# Fitting a small helical binder to a RelE/ParE family toxin

A binding site that mixes oily and charged surface poses an awkward chemical problem. Its hydrophobic side chains gain from being covered, while the charged groups beside them resist giving up their water. The target here, a type II toxin-antitoxin system RelE/ParE family toxin from Verrucomicrobiaceae, presented such a site across two helices and a neighbouring strand and loop.

Target sequence: METEYHRLVPRDLRVALDYYEFEGGPDLADRFFAEVESCISAIEKRPKGHHFSDGGYRRAGLRSFPYHFLYEVDEEGIWIAALRHDNRHPSYGLRRNKRSQR

Starting sequence of the 68-residue minibinder: MKSKRERKREYEREFKKVAKEIEAALEAAGMKDKDAVYLFKRLLKRKVTGDDLKNLKFLGRIVEALIQ

Predicted structure:
């Protein structure tokens, strides 16, 4: 199963990594990045095993950080729409669209 | 069975190989995605372990998807 990403997911990652490096130094940011990878791996193992969120996307949360991925799965594979803070406005990332890639 | 020291050398060799592939991809794309470049540079500063190799390969898949 192929996993693809919206072009703004690297920005989502950068913003979060910058925040955690500022808050707790490079070791904290490294732990965050490792959990991001683990969360994507969990999605790939059980693509339909996560709850639906607003906008028809599924939601998969990180274990130790207040962040989650918004994603969808179809016949082509997994498409990661956004990495969003748990307390961010629920409309964040919902305008992202696999077809537009914008 | 490989020693811990030899396993570490294998991670370092594979890490360098993957890093060169990602760098070439970013150069071919004109290094236009500043966020992907930032993430790549951050990973290059690390002490190389098996987890770091996994994270670098993960970044490589993101970069590949972005330069399509």
């Amino acid at each position: 199963m192929e996993t693809e990403y919206h072009r703004l997911v690297p920005r989502d990652l950068r913003v979060a990594l910058d925040y955690y490096e500022f808050e707790g130094g490079p070791d904290l940011a490294d732990r965050f990045f490792a959990e991001v990878e683990s969360c994507i791996s969990a999605i790939e193992k059980r693509p339909k095993g996560h709850h639906f969120s607003d906008g028809g996307y599924r939601r998969a949360g990180l274990r130790s950080f207040p962040y989650h991925f918004l994603y969808e799965v179809d016949e082509e594979g997994i498409w990661i729409a956004a990495l969003r803070h748990d307390n961010r406005h629920p409309s964040y990332g919902l305008r992202r669209n696999k077809r537009s890639q914008r | 069975m490989k020693s811990k020291r030899e396993r570490k050398r294998e991670y370092e060799r594979e890490f360098k190989k993957v890093a060169k592939e990602i760098e070439a991809a970013l150069e071919a794309a004109g290094m236009k995605d500043k966020d992907a470049v930032y993430l790549f540079k951050r990973l290059l500063k690390r002490k190389v372990t098996g987890d770091d190799l996994k994270n670098l390969k993960f970044l490589g898949r993101i970069v590949e998807a972005l330069i399509q």

Each step made one or two substitutions in the best design so far and was compared with it. All structures and binding outcomes were computational predictions, and none was measured.

## The binder's second and third helices

With Asp35Ala and Asn55His together, the binder's predicted affinity fell sharply. Asp35, in its second helix, had rested against the target's Pro10 and Arg11 and formed a salt bridge with Arg14. Asn55, in its third helix, had touched target Phe33. The variant could not be placed reliably on the target, and the paired change left each substitution's share unknown.

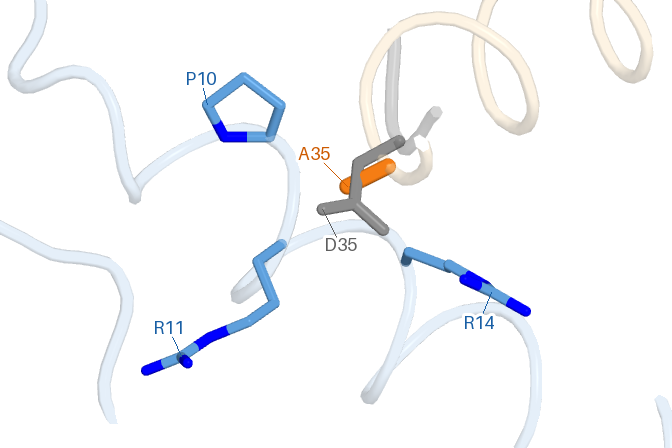
Asp35Ala, with the old side chain in gray, the new one in orange, and target Pro10, Arg11 and Arg14 in blue. Dashes in these pictures mark polar contacts in a single prediction; the description keeps to bonds found in a majority of the models.

Versus the starting design, Lys54Tyr was predicted to bind far worse. The lysine had only grazed target Glu37, and the tyrosine variant had no convincing bound arrangement. Losing a positive charge near an acidic surface may have mattered, but so faint a contact did not explain so large a drop.

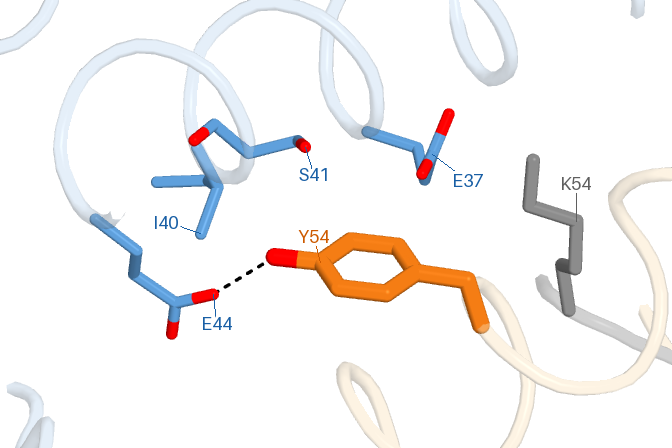
Lys54Tyr beside target Glu37, Ile40, Ser41 and Glu44.

Set against the same design, Arg42Val ranked lower for predicted binding. From the second helix, the arginine had formed salt bridges with the target's Glu21 and Asp30, hydrogen-bonded to its Pro26 backbone and leaned on Ala29. Short, uncharged valine made no lasting contact. Binder Asp52 also came close to target Asp30, a likely repulsion, and some new packing elsewhere did not compensate.

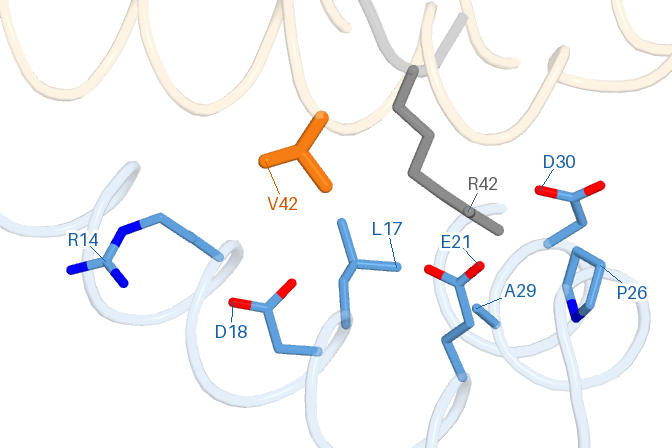
Arg42Val with target residues including Glu21, Pro26, Ala29 and Asp30.

The next step, Phe58Arg, gave what was expected to be a much poorer binder. The phenylalanine had reached from the third helix into a largely hydrophobic patch formed by the target's Tyr5, Phe33, Val36, Glu37 and Ile40. No dependable complex emerged with arginine, plausibly because burying its charge there was too costly.

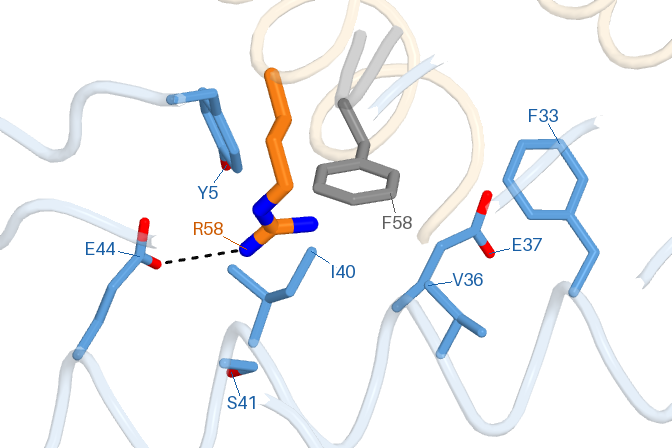
Phe58Arg among target residues including Tyr5, Phe33, Val36, Glu37 and Ile40.

Relative to the starting design, still the best so far, Asp35Met greatly weakened the modelled association. Methionine could not reproduce the salt bridge to target Arg14, and the binder's placement became uncertain. This time, a change at position 35 was enough on its own.

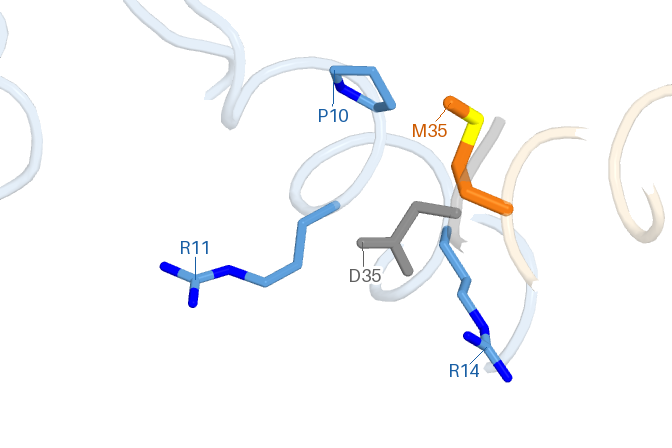
Asp35Met laid onto the earlier design's pose, with target Pro10, Arg11 and Arg14.

## Around the target's Pro10 and Phe33

With Asp33Asn, predicted affinity rose substantially, and the substitution was carried forward. The aspartate, in a binder loop, had only brushed the target's Arg7 and Pro10. Asparagine hydrogen-bonded to the Arg7 backbone and settled against Pro10. Its amide can donate a hydrogen bond, which a charged carboxylate cannot, and this probably suited the spot. Elsewhere, binder Leu39 gained contact with target Arg14, and binder Ala65 and Leu66 with target Tyr5.

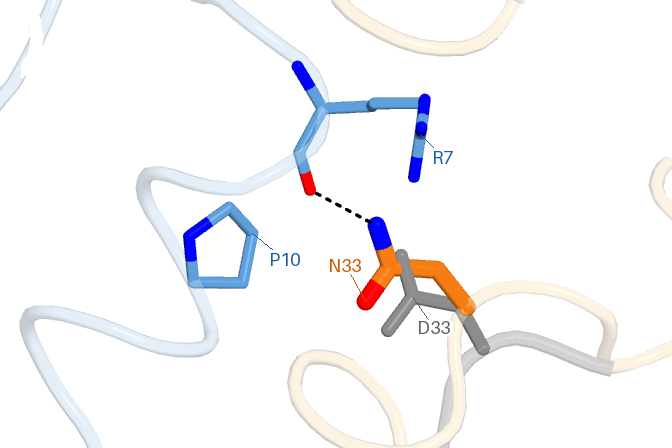
Asp33Asn next to target Arg7 and Pro10.

Compared with this new best design, Leu66Ser was predicted to bind worse. Near the end of the third helix, leucine had covered the target's Tyr5, Arg7 and Pro10, whereas small, polar serine reached only Pro10. Binder Asn33 also lost its new contacts, suggesting that the leucine helped seat that loop.

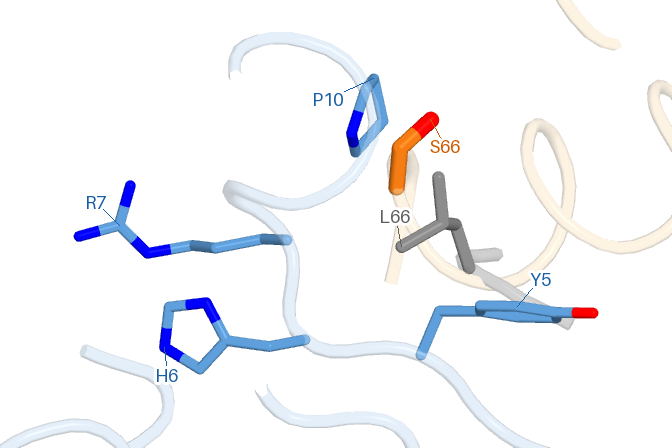
Leu66Ser with target Tyr5, His6, Arg7 and Pro10.

The Phe58Leu variant ranked about level with the best design so far for predicted binding. Leucine met the same target residues as phenylalanine: Phe33, Val36, Glu37 and Ile40. Together with the arginine result, this suggested that the patch needed a hydrophobic side chain but not necessarily a ring. The binder kept Phe58.

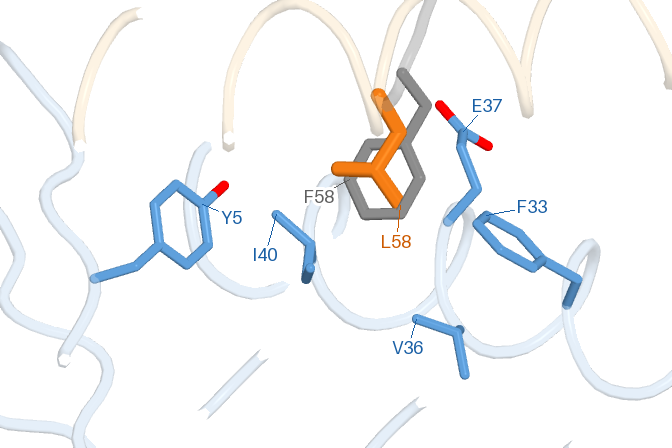
Phe58Leu against target Tyr5, Phe33, Val36, Glu37 and Ile40.

## Beside the target's Asp30

Asp52Thr produced what was expected to be a better binder, and it was kept. The third-helix aspartate had sat near target Asp30, so neutral threonine, which made only a glancing contact, probably helped by removing repulsion. Nearby charges changed partners too. Binder Arg42 left target Asp30 and the Pro26 backbone, pairing with Asp18 and lying against Glu21, while binder Lys47 gained a salt bridge to target Asp27.

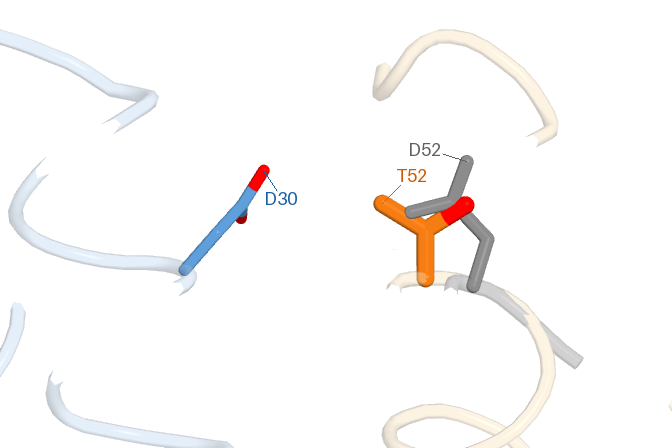
Asp52Thr near target Asp30.

Relative to that design, Thr52Asn with Asn55Phe greatly weakened the predicted association. Asn52 made no stable contact. Phe55 lay against the target's Phe33 and Ala34 but could not make the hydrogen bonds that Asn55 had by now formed with the backbone of target Asp30 and Ala34. Binder Arg46 and Lys47 also lost their salt bridges to target Asp27. The missing polar contacts were a plausible cause, though neither substitution was tested alone.

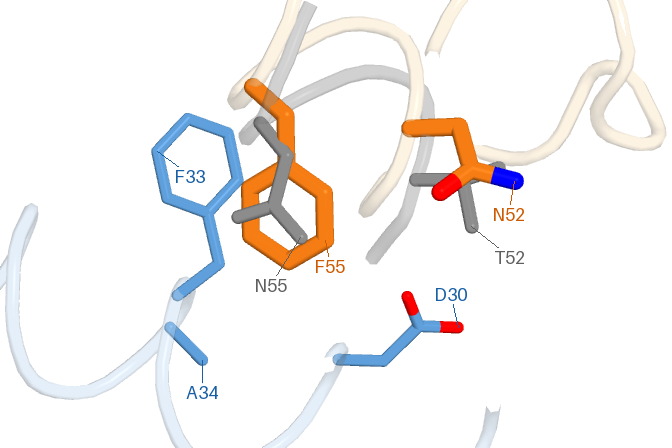
Thr52Asn and Asn55Phe with target Asp30, Phe33 and Ala34.

## Along the target's first helix and neighbouring strand

With Leu66Tyr, computed affinity dropped steeply. Tyrosine kept the contact with target Arg7 but gave up Tyr5 and Pro10, and binder Ala36 also came away from target Pro10. Since serine had fared poorly too, this position seemed to favor leucine's size and nonpolar shape.

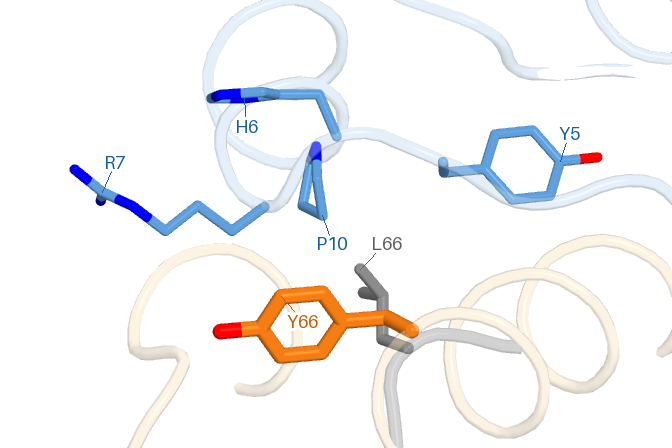
Leu66Tyr beside target Tyr5, His6, Arg7 and Pro10.

Versus the best design so far, Tyr38Ile was predicted to bind about equally well. The second-helix tyrosine had lain against the target's Arg14 and Asp18 and hydrogen-bonded to the latter. Isoleucine retained only the Arg14 contact. The hydrogen bond apparently added little, perhaps because water could replace it. Tyr38 stayed in the binder.

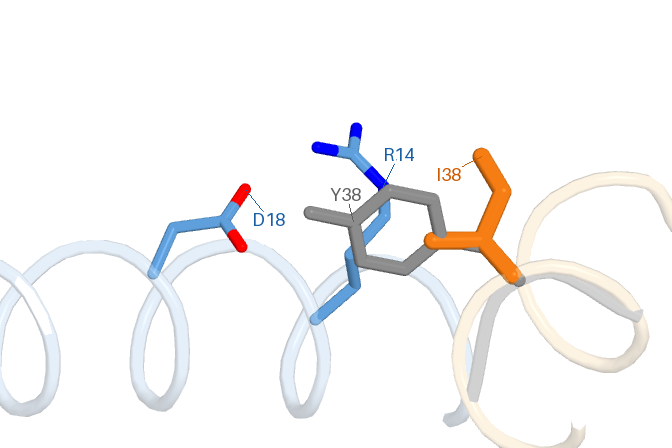
Tyr38Ile with target Arg14 and Asp18.

Against the same design, Leu59Trp ranked far lower for predicted binding. Leucine, in the third helix, had scarcely reached target Phe33, while tryptophan pressed on both Leu13 and Phe33. However, binder Asn33, Arg42 and Arg46 lost their packing against target Pro10, Glu21 and Pro26, respectively. The bulky ring may have made its own contacts at the expense of the wider fit.

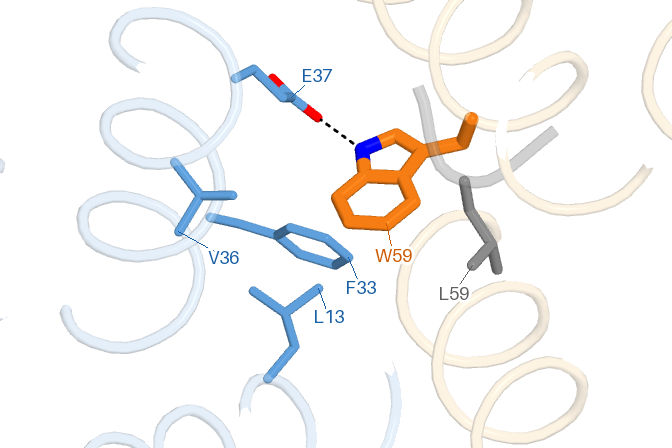
Leu59Trp among target Leu13, Phe33, Val36 and Glu37.

Combining Asn33Ser with Leu39Phe gave a much weaker binder in the predictions. Serine lost the hydrogen bond to the target's Arg7 backbone. In the second helix, phenylalanine kept leucine's contacts with target Pro10, Leu13 and Arg14 and added Leu17, but binder Leu43 parted from target Phe33. The lost bond, crowding by the ring, or both could have been responsible.

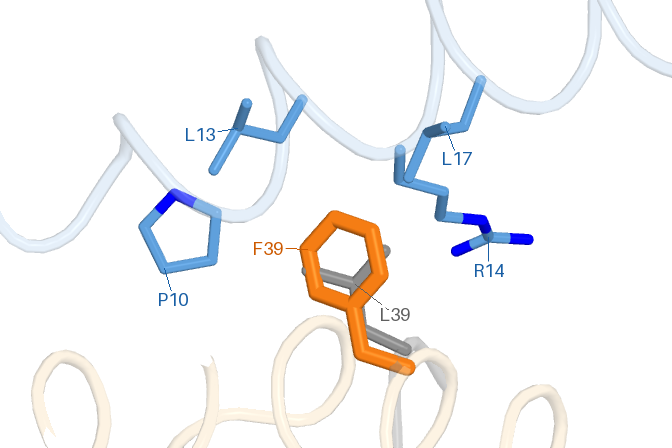
Leu39Phe against target Pro10, Leu13, Arg14 and Leu17.

Relative to the best design so far, Leu39His with Leu66Met severely weakened the modelled association. Histidine kept leucine's packing partners and added a hydrogen bond to the target's Pro10 backbone, while methionine lost touch with target Tyr5. Binder Ala36, Tyr38 and Arg42 also shed contacts. Burying a polar ring may have cost more than its hydrogen bond repaid, but the methionine's effect could not be separated out.

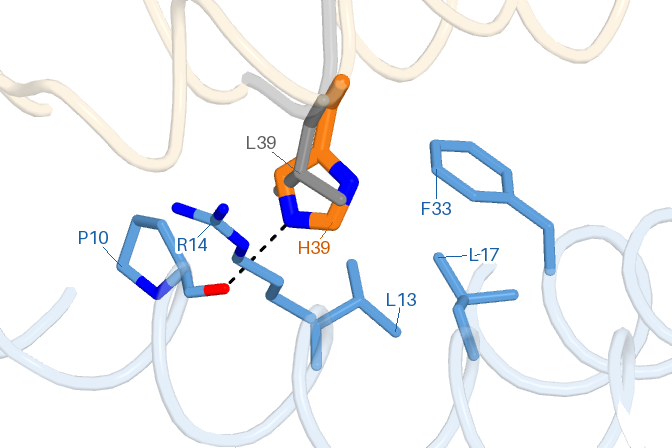
Leu39His with target Pro10, Leu13, Arg14, Leu17 and Phe33.

With Leu39Lys alone, predicted affinity plunged, and no trustworthy bound structure emerged. In leucine's place, lysine would have brought a positive charge against the target's nonpolar Pro10 and Leu13 and next to its positive Arg14, probably an unfavorable setting on both counts.

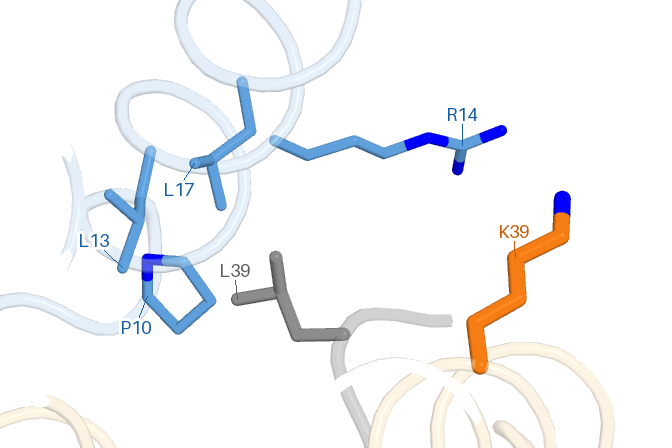
Leu39Lys laid onto the earlier design's pose, with target Pro10, Leu13, Arg14 and Leu17.

## The charged edges of the site

Versus the best design so far, Asp51Arg with Gln68Arg was predicted to bind better, and both were carried forward. Neither original residue had held a consistent contact. Arg51, in the third helix, lay along the target's Asp30, Arg31 and Ala34. Arg68, at the binder's C-terminus, formed a salt bridge with target Glu2 and a hydrogen bond to the Thr3 backbone. Long, positive side chains plausibly suited these partly acidic edges, although the gain could not be assigned to either one.

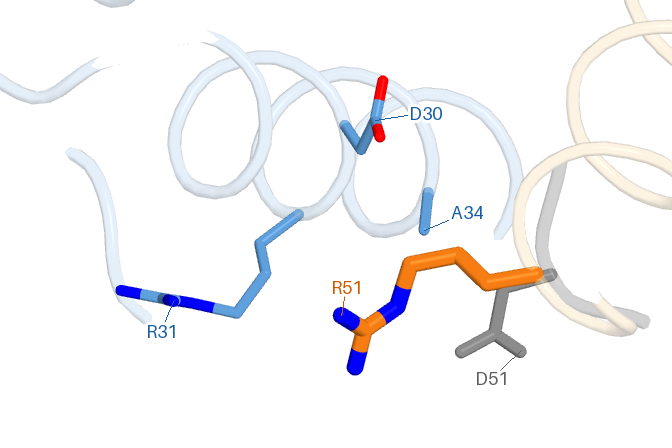
Asp51Arg beside target Asp30, Arg31 and Ala34.

Benchmarked against that design, Asp35Lys ranked lower for predicted binding. Lysine touched the target's Leu8, Pro10 and Arg11 but lost the salt bridge to Arg14, and binder Asn33 and Ala36 slipped off target Pro10. Every replacement of Asp35 had removed its negative charge, pointing to a need for that pairing. The contacts did not explain why reversing the charge cost less than methionine had, though the surrounding design had changed in between.

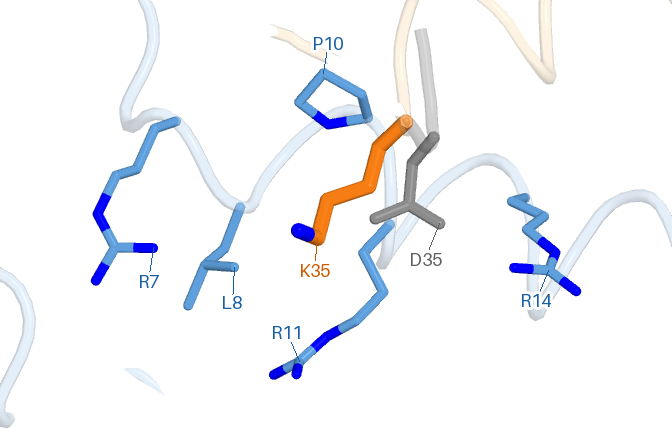
Asp35Lys with target Arg7, Leu8, Pro10, Arg11 and Arg14.

## The interface as a whole

The best design overall carried Asp33Asn, Asp51Arg, Asp52Thr and Gln68Arg. It ranked far above the start for predicted binding, and its interface was modelled with confidence.

Final sequence: MKSKRERKREYEREFKKVAKEIEAALEAAGMKNKDAVYLFKRLLKRKVTGRTLKNLKFLGRIVEALIR

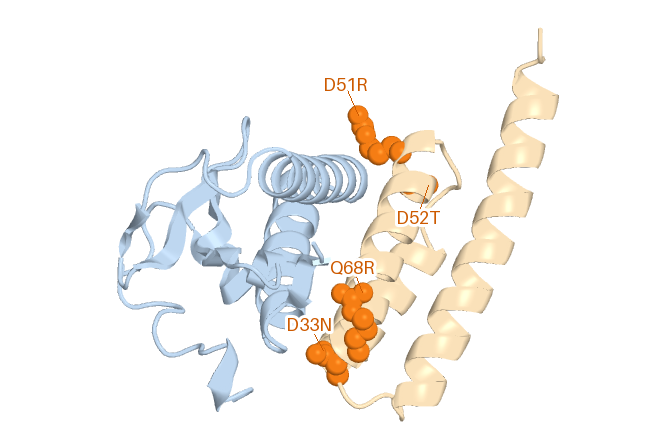
The final complex, with the target in pale blue, the binder in pale orange, and side chains that differ from the start as orange spheres.

The predictions favored a closely fitted hydrophobic centre. That meant binder Leu39 against target Pro10 and Leu13, binder Leu66 against target Tyr5 and Pro10, and phenylalanine or leucine at binder position 58 over target Phe33, Val36 and Ile40. Binder position 38 accepted either tyrosine or isoleucine.

Around that centre, they favored polar groups matched to the local surface: binder Asp35 opposite target Arg14, binder Asn33 at the target's Arg7 backbone, and binder Arg42 among the acids around target Glu21. Neutral threonine suited position 52, near target Asp30. The binder's Asn55, Arg51 and Arg68 also belonged to the favored design, though their support came only from paired substitutions.

The predictions argued against putting charge at binder positions 39 or 58, placing an acid beside target Asp30, or giving up the charges of binder Asp35, Arg42 and Lys54. They also disfavored shrinking position 66 to serine, and introducing large rings at positions 59 or 66, where leucine already fitted.